# Antibody Fv mutations against a Ner-type winged helix-turn-helix domain

## Target and site

The target is a Ner winged helix-turn-helix DNA-binding domain-containing protein from unclassified Zetaproteobacteria; the sequence shown may be one domain of it. The binder is an antibody Fv, made of a heavy-chain and a light-chain variable domain. Structures and outcomes alike come from computation: every change in binding described here is a prediction, and none has been measured.

Target sequence: MKPVQIKAALILTGRSQIDIANDLGVHVSRVNEVINNRSANKRIRIAIAKIVEKDVKAIWPDEAYRRPNGRIIEPARAAA

Starting Fv sequence: VH: EVQLQESGPSLVKPSQTLSLTCSVTGDSITSRQWSWIRKFPGNKLEYMGYISQSGDTYYHPSLKSRISITRDTSKNQHYLQLSSVTTEDTATYYCANEQGEYWGEGTLVTVSA VL: DIVLTQSPATLSVTPGDSVSLSCRASQSVDFLFHWYQQKSHESPRLLIKYAKTLESGIPSRFSGSGSGTDFTLSINSVETEDFGMYFCQQVLDDSTTFGGGTKLEIK

Modelled complex:
């Protein structure tokens, strides 16, 4: 999913990025980094996936490849 | 407004396959993860497995050789099959969404000769 | 597997008492943890999701606390309708284990 889709899904649940950060005991910037595909933090990915009721792979497909600089590229659209 | 209802036989003989249907109204079965849970005599709950929005499944390891969860998106139904049942599979079977917000009424299945 | 241990197995109280039910996980589940009520002849009813978020329509006398391995469900001033079974559930991994339950009964 794109960052804007993840943010929209969270809005529909009524839980904020700050709520998730407080629940995990992390700074909200860490949650934001995961939503914007700048981090692959497993704890935060699992929490978001559970809250929006989707598989981690549905939100962050394994075929979403990282460039050598760690940047995540968008998943192939043919799967959607 | 989302509603789930289990249906299927209430009596199954040992060694047969238990087959249950969960009918969903008020939502598309492709929009959520759907789970099967059973409650044994003595009030023990066991999570059995789920089917995801994409149709991928997870099965609890203790059941993995005997369980199958499938769906028919045109009927908005998902199904539980449990093969080679014994009297130890006697339980009330529930379908629910993964977050536990919506549950069916449950159906008692007795495995008896 | 993540094992959830609920205590006590049975809790006998008089209406109006305040009570706490305990659930301990064998390893950290962060906040990915739910509480359910199940009365006789009913389906489980979600009370608390994600350790401390009250589900819509659940009375405010119910509250959840804890994170990691130790979780508590509190009922402030038990009412006669609250008697029944209470189950905890971890949702960190796909096995989504339930606790063994606590029976809340009238003294």
């Amino acid at each position: 999913m794109k960052p804007v889709q993840i943010k929209a899904a969270l809005i529909l649940t009524g839980r904020s990025q700050i709520d998730i950060a407080n629940d995990l005991g992390v700074h909200v910037s860490r949650v934001n980094e995961v939503i914007n595909n700048r981090s692959a933090n497993k704890r935060i990915r699992i929490a978001i996936a559970k809250i929006v009721e989707k598989d981690v792979k549905a939100i962050w497909p394994d075929e979403a490849y990282r460039r050598p600089n760690g940047r995540i590229i968008e998943p192939a659209r043919a799967a959607a | 407004e989302v509603q789930l209802q289990e249906s299927g036989p209430s009596l199954v003989k040992p060694s047969q396959t238990l087959s249950l249907t969960c009918s969903v109204t008020g939502d598309s079965i492709t929009s959520r993860q759907w789970s099967w849970i059973r409650k044994f005599p003595g009030n023990k709950l066991e999570y059995m497995g789920y089917i995801s929005q994409s149709g991928d499944t997870y099965y609890h390891p203790s059941l993995k050789s005997r369980i199958s969860i499938t769906r028919d998106t045109s009927k908005n139904q998902h199904y539980l099959q449990l093969s080679s049942v014994t009297t130890e599979d006697t339980a009330t079977y529930y379908c629910a969404n993964e977050q536990g917000e919506y549950w069916g009424e449950g159906t008692l299945v007795t495995v008896s000769a | 597997d993540i094992v959830l241990t609920q205590s006590p197995a049975t809790l006998s109280v008089t209406p109006g008492d305040s009570v706490s039910l305990s659930c301990r996980a064998s390893q950290s589940v962060d906040f990915l943890f739910h509480w359910y009520q199940q009365k006789s002849h009913e389906s489980p009813r979600l009370l608390i999701k994600y350790a401390k978020t009250l589900e819509s329509g659940i009375p405010s006398r119910f509250s959840g606390s804890g994170s990691g391995t130790d979780f508590t469900l509190s009922i402030n001033s038990v009412e006669t309708e609250d008697f029944g079974m209470y189950f905890c559930q971890q949702v960190l991994d796909d096995s989504t284990t339930f606790g063994g339950g606590t029976k809340l009964e009238i003294k």

Residues are numbered sequentially along each chain as shown, not by an antibody numbering scheme.

The site combines helical residues (Asp23, Leu24, Arg43, Ile46, Ala47, Lys50, Ile51 and Lys57) with loop residues (Arg15, Glu53, Lys54 and Asp55). It therefore offers a small greasy surface around Leu24, Ala47 and Ile51, bordered by both acidic and basic side chains. In the starting model, the light chain covers the greasy part, while the heavy chain mostly faces the stretch from Lys50 to Asp55.

## Step 1: heavy-chain S52E and N97W

In the parent sequence, heavy-chain Ser52 in CDR-H2 hydrogen-bonds to target Asp55, and heavy-chain Asn97 in CDR-H3 hydrogen-bonds to target Glu53. This step replaces the first with Glu and the second with Trp.

The predicted effect is negative, and the parent sequence stays as it is. The model settles on no reliable placement for either new side chain. A likely contributor is charge, since Glu52 would bring a second acid toward Asp55, but the pair cannot be separated.

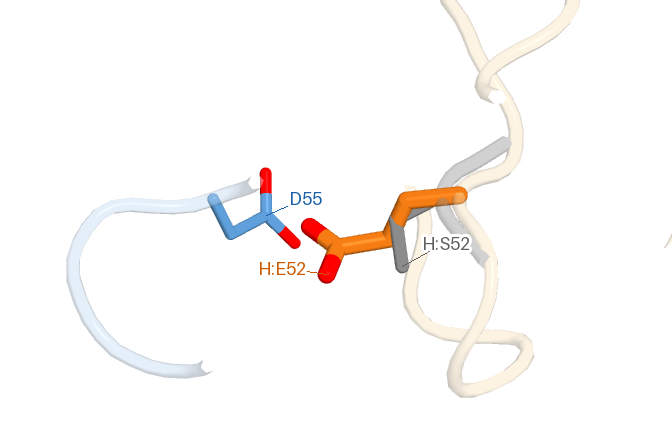
Close-up of heavy-chain S52E laid onto the earlier design's pose, with the old side chain gray, the new one orange and target Asp55 blue. Throughout, dashed lines are the polar contacts of just the one model drawn; some don't hold up in repeat predictions, and the text doesn't count them.

## Step 2: heavy-chain R32L and E101D

Heavy-chain Arg32 in CDR-H1 packs against target Glu53 and forms a salt bridge with it. Heavy-chain Glu101 in CDR-H3 lies near the same Glu53, an acid beside an acid. The mutations are Arg32 to Leu and Glu101 to Asp.

Together they are computed to be unfavorable, so the parent sequence is kept. Neither replacement has a trustworthy modelled position. Leu carries no charge to pair with Glu53, which probably matters, while Asp101 keeps the acidic character already present.

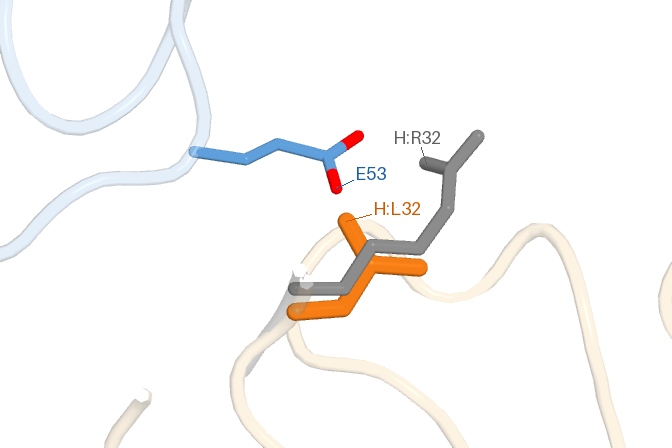
Close-up of heavy-chain R32L with target Glu53.

## Step 3: heavy-chain R32T and light-chain D93F

Heavy-chain Arg32, with its salt bridge to target Glu53, now becomes Thr. Light-chain Asp93 in CDR-L3, which has only a marginal contact with target Lys50, becomes Phe.

The parent sequence again remains in place, because the predicted effect is negative. No dependable contacts can be read for Thr32 or Phe93. Thr is polar but uncharged, so the loss of Arg's positive charge opposite Glu53 may contribute; the share due to Phe93 is unknown.

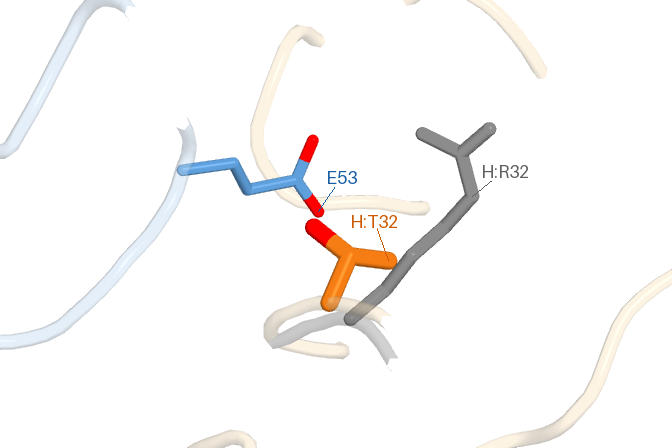
Close-up of heavy-chain R32T laid onto the earlier design's pose, with target Glu53.

## Step 4: heavy-chain Q53Y and light-chain F31R

The side chain of heavy-chain Gln53, in CDR-H2, hydrogen-bonds to the backbone of target Glu53 and packs on target Lys54. Light-chain Phe31, in CDR-L1, sits against target Asp23, Leu24, Ala47 and Ile51. Here Gln53 becomes Tyr and Phe31 becomes Arg.

This combination is computed to be unfavorable and is not carried forward. The modelled positions of both new residues are too uncertain to interpret. One plausible factor is that Arg31 puts a charge where an aromatic ring had met the greasy residues Leu24, Ala47 and Ile51.

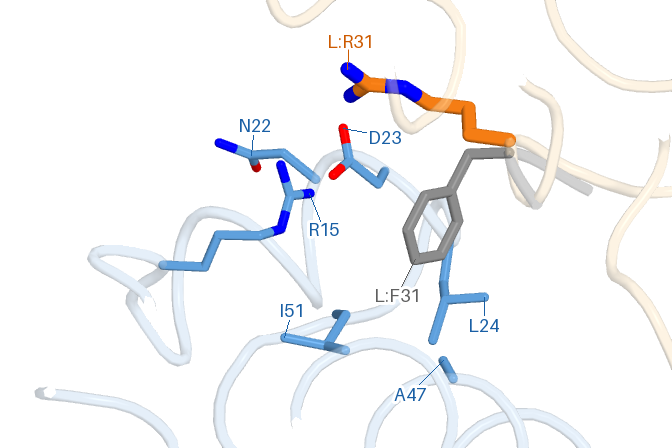
Close-up of light-chain F31R laid onto the earlier design's pose, with target Arg15, Asn22, Asp23, Leu24, Ala47 and Ile51.

## Step 5: heavy-chain E101R and light-chain D30F

Heavy-chain Glu101 still lies close to the like-charged target Glu53. Light-chain Asp30, in CDR-L1, packs on target Leu24 and forms a salt bridge with target Arg43. The mutations turn Glu101 into Arg and Asp30 into Phe.

On paper, Arg101 offers an opposite charge to Glu53. Even so, the predicted effect of the pair is negative, and the parent sequence is retained. The model places neither side chain with confidence. Phe30 cannot keep the charge pairing with Arg43, which may outweigh any benefit at position 101.

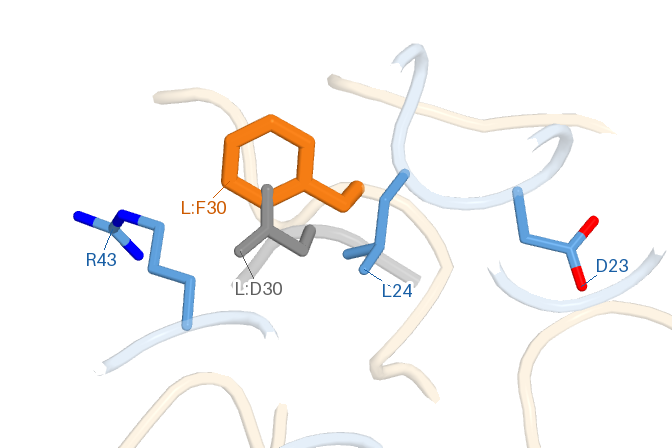
Close-up of light-chain D30F with target Asp23, Leu24 and Arg43.

## Step 6: heavy-chain Q33N and light-chain F31K

Heavy-chain Gln33 in CDR-H1 makes a hydrogen bond from its backbone to target Glu53, packs on Glu53 and Lys54, and hydrogen-bonds to target Asp55. It becomes Asn, a shorter residue with the same type of polar group. Light-chain Phe31, on its greasy patch, becomes Lys.

Computed to be unfavorable, the pair is set aside. Its new contacts cannot be assigned reliably. As with Arg at this position, a charged Lys31 seems poorly matched to Leu24, Ala47 and Ile51, though the Asn may also contribute.

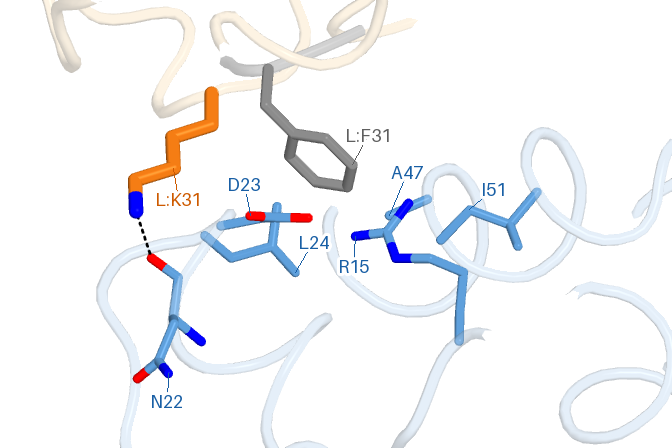
Close-up of light-chain F31K with target Arg15, Asn22, Asp23, Leu24, Ala47 and Ile51.

## Step 7: heavy-chain Q99S and light-chain L32F

The side chain of heavy-chain Gln99, in CDR-H3, hydrogen-bonds to the backbone of target Lys50 and Ile51 and packs on Glu53. Light-chain Leu32, in CDR-L1, packs on target Ala47 and Lys50. Ser replaces the Gln, and Phe replaces the Leu.

The parent sequence is unchanged after this step, whose predicted effect is negative. Neither new residue has a firm modelled pose. Ser is much shorter than Gln and may not span the same distance, but the larger Phe32 could equally be at fault.

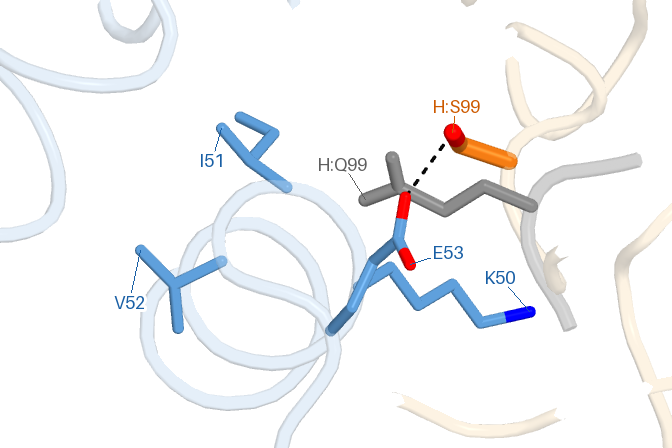
Close-up of heavy-chain Q99S with target Lys50, Ile51, Val52 and Glu53.

## Step 8: heavy-chain R32L and light-chain Y50N

Heavy-chain R32L returns with a different partner. Light-chain Tyr50 in CDR-L2 packs on target Arg15 and Ile51, and its side chain hydrogen-bonds to the backbone of target Lys50. It becomes Asn.

Once more the combination is computed to be unfavorable, and the parent sequence stands. The model offers no clear view of Leu32 or Asn50. Two losses are plausible: the charge facing Glu53, and the large aromatic surface resting on Arg15 and Ile51.

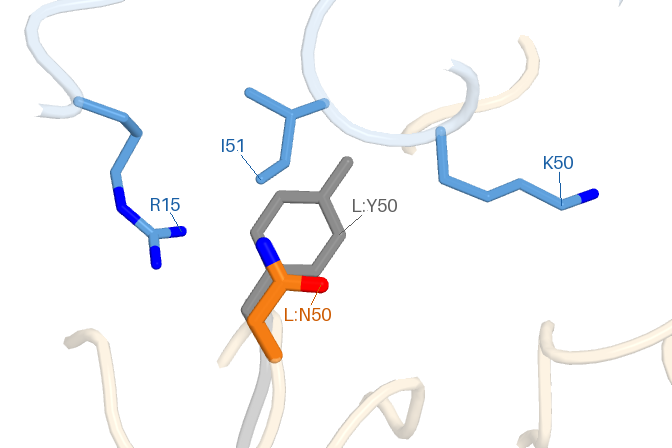
Close-up of light-chain Y50N with target Arg15, Lys50 and Ile51.

## Step 9: light-chain V91I and T96Y

Both mutations fall in CDR-L3. Light-chain Val91 hydrogen-bonds to target Lys50 through its backbone, while light-chain Thr96 has no steady contact with the target. They become Ile and Tyr.

The predicted effect is positive, and this double mutant becomes the parent sequence. Ile91 keeps the backbone hydrogen bond, and Tyr96 gains a hydrogen bond to Lys50. That new bond may help, although the model also loses three heavy-chain contacts: Gln33 with Asp55, Asn97 with Glu53, and the packing of Glu98 on Glu53.

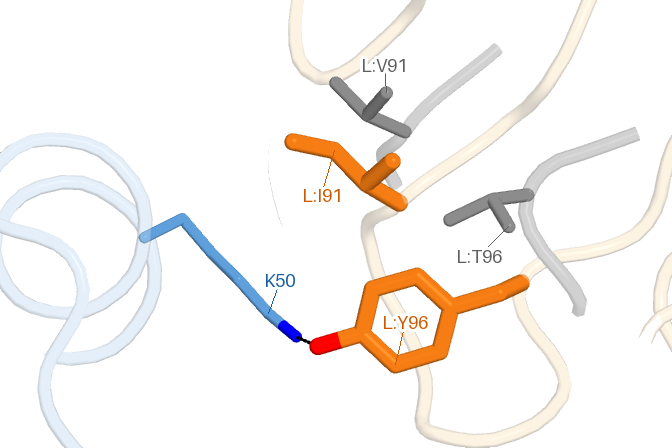
Close-up of light-chain V91I and T96Y with target Lys50.

## Step 10: light-chain F31W

Light-chain Phe31, still packed on target Asp23, Leu24, Ala47 and Ile51, becomes Trp in a single mutation. Aromatic character is kept, but the side chain is larger.

The mutation is computed to be strongly unfavorable, and the parent sequence is kept. No confident arrangement emerges for Trp31. Because nothing else changes, the loss belongs to this position, and excess size is a reasonable explanation.

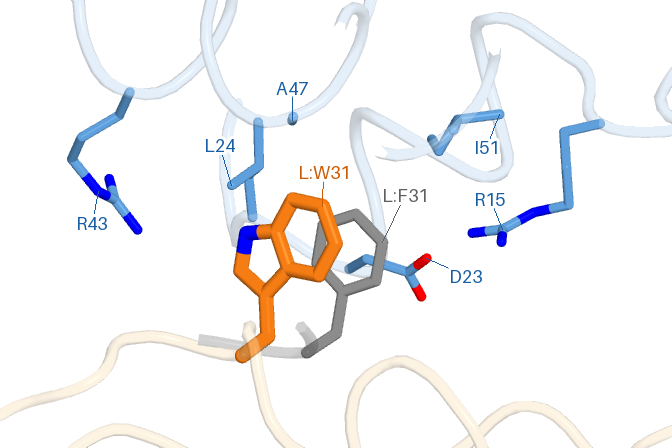
Close-up of light-chain F31W with target Arg15, Asp23, Leu24, Arg43, Ala47 and Ile51.

## Step 11: heavy-chain D56L and light-chain I91L

Heavy-chain Asp56 in CDR-H2 lies near the like-charged target Asp55 but also forms a salt bridge with target Lys57. Light-chain Ile91 supplies its backbone hydrogen bond to Lys50. Both residues become Leu.

A large negative effect is predicted, and neither mutation is kept. The modelled contacts of both are unresolved. Leu56 cannot form a salt bridge with Lys57, which may explain part of the drop; the Ile-to-Leu exchange is subtler, yet its role is not isolated.

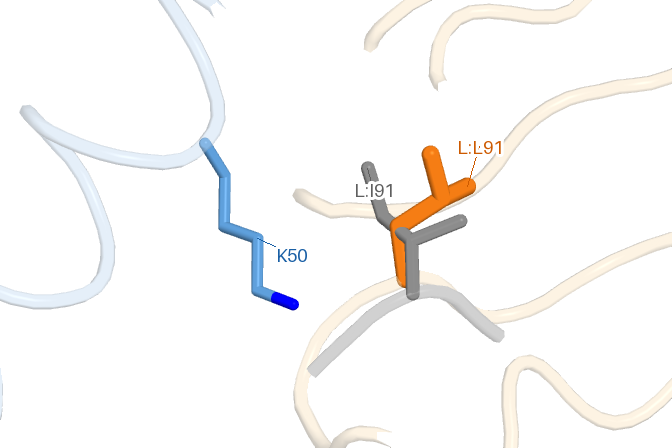
Close-up of light-chain I91L with target Lys50.

## Step 12: light-chain D30N

Light-chain Asp30, which packs on target Leu24 and pairs with target Arg43, becomes Asn. The size is nearly the same, but the negative charge is gone.

The predicted effect is negative, so Asp30 stays. Asn30 still packs on Leu24 and hydrogen-bonds to Arg43, and heavy-chain Gln53 gains packing on Lys54. With contacts this similar, the lost charge opposite Arg43 is the likeliest cause.

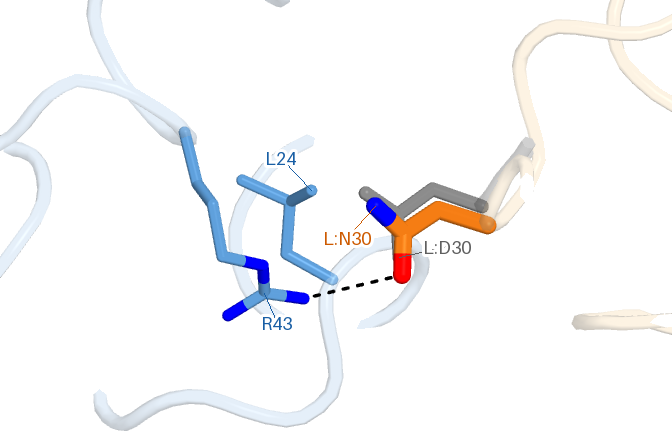
Close-up of light-chain D30N with target Leu24 and Arg43.

## Step 13: light-chain T53D and S95I

Light-chain Thr53 in CDR-L2 hydrogen-bonds to target Arg15. Light-chain Ser95 in CDR-L3 has no steady target contact. They become Asp and Ile.

This pair is computed to be favorable and is carried into the parent sequence. Asp53 forms a salt bridge with Arg15, a sensible match of opposite charges. Ile95 still lacks a steady contact, so any contribution from it is unexplained. Elsewhere, heavy-chain Gln53 gains a hydrogen bond to Lys54.

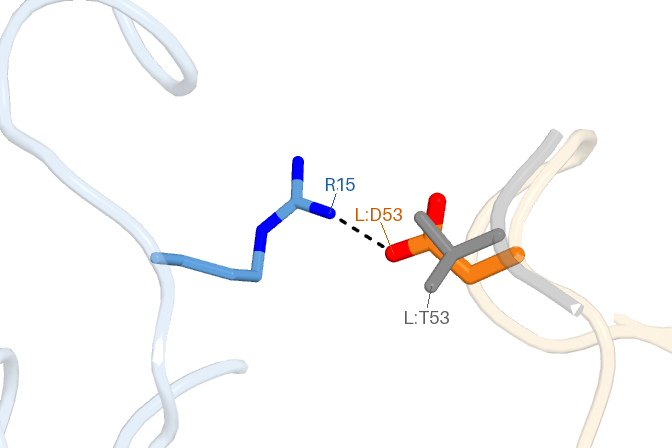
Close-up of light-chain T53D with target Arg15.

## Step 14: heavy-chain E98R

Heavy-chain Glu98 in CDR-H3 formed a salt bridge with target Lys50 in the starting model, but in the current parent sequence it has only a slight contact there. It becomes Arg, reversing the charge.

The predicted effect is positive and large, and Arg98 joins the parent sequence. Its own contact does not explain this, since Arg98 lies close to the like-charged Lys50. Other contacts shift: heavy-chain Gln33 and Tyr50 gain hydrogen bonds to Asp55, and light-chain Lys52 gains a salt bridge with Asp23. Lost are the hydrogen bonds from heavy-chain Gln53 to Lys54 and from light-chain Tyr96 to Lys50, along with the closeness of heavy-chain Asp56 to Asp55. The gains may outweigh the losses, but the cause remains open.

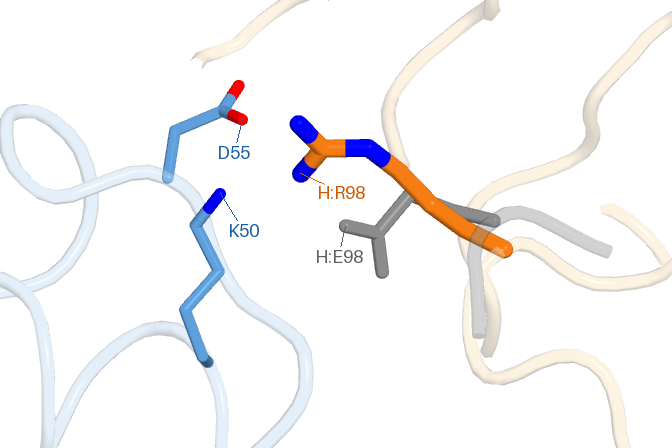
Close-up of heavy-chain E98R with target Lys50 and Asp55.

## Step 15: heavy-chain Q53K and N97Y

The side chain of heavy-chain Gln53 hydrogen-bonds to the backbone of target Glu53, and heavy-chain Asn97 only grazes that same residue. The mutations introduce Lys and Tyr.

Together they are computed to be strongly unfavorable, and the parent sequence is retained. Neither side chain can be placed with assurance. Lys53 would add a positive charge near target Lys54, a possible but unisolated cause.

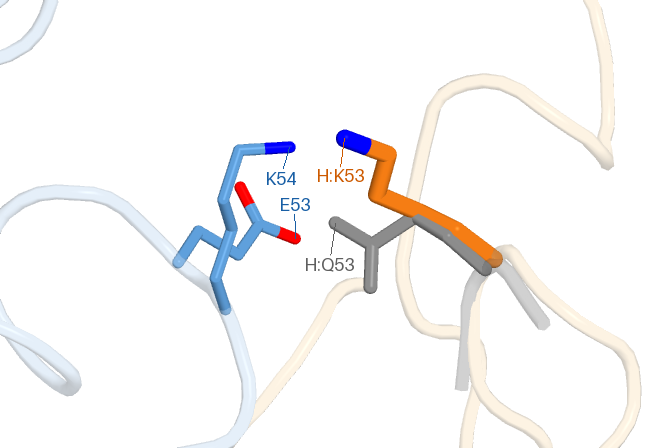
Close-up of heavy-chain Q53K laid onto the earlier design's pose, with target Glu53 and Lys54.

## Final design

The best design is the parent sequence from step 14. It carries heavy-chain E98R and light-chain T53D, V91I, S95I and T96Y, and its predicted improvement over the starting Fv is large.

Final Fv sequence: VH: EVQLQESGPSLVKPSQTLSLTCSVTGDSITSRQWSWIRKFPGNKLEYMGYISQSGDTYYHPSLKSRISITRDTSKNQHYLQLSSVTTEDTATYYCANRQGEYWGEGTLVTVSA VL: DIVLTQSPATLSVTPGDSVSLSCRASQSVDFLFHWYQQKSHESPRLLIKYAKDLESGIPSRFSGSGSGTDFTLSINSVETEDFGMYFCQQILDDIYTFGGGTKLEIK

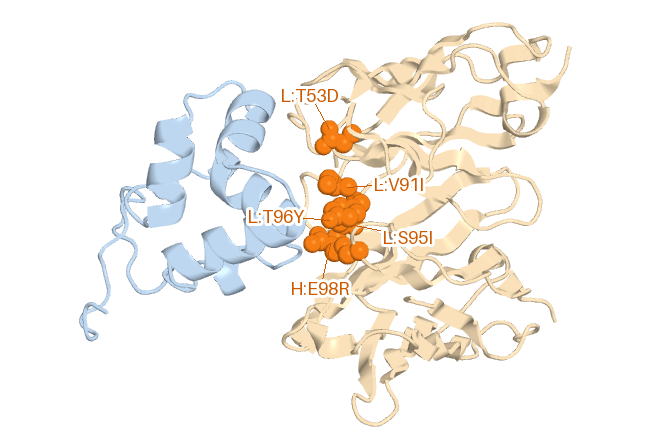
The whole final complex, with the target pale blue, the binder pale orange and the side chains that differ from the start shown as orange spheres.

## What this target wants from a binder

The predictions favor a light chain that fills the greasy patch with a ring of the right size. Phe31 meets Leu24, Ala47 and Ile51; Trp alone is strongly unfavorable there, and Arg and Lys appear only in unfavorable pairs. Acidic side chains suit the basic residues nearby. Asp30 facing Arg43 is the better supported case, because Asn alone is worse; Asp53 facing Arg15 improves the prediction only alongside S95I.

On the heavy chain, the predictions favor keeping Arg32 opposite Glu53, and the polar side chains of Gln33, Gln53 and Gln99 along the stretch from Lys50 to Asp55. Asp56, paired with Lys57, also looks worth keeping. Every replacement tried at these five positions is unfavorable, but always with a second mutation, so the evidence is suggestive.

In CDR-L3, Ile91 and Tyr96 are favored as a pair, with Lys50 as their shared neighbor. Heavy-chain Arg98 is strongly favored on its own, despite sitting near Lys50, so simple charge matching does not account for every result. What the predictions advise against is oversized or charged side chains on the greasy patch, and the loss of charges that already face an opposite partner.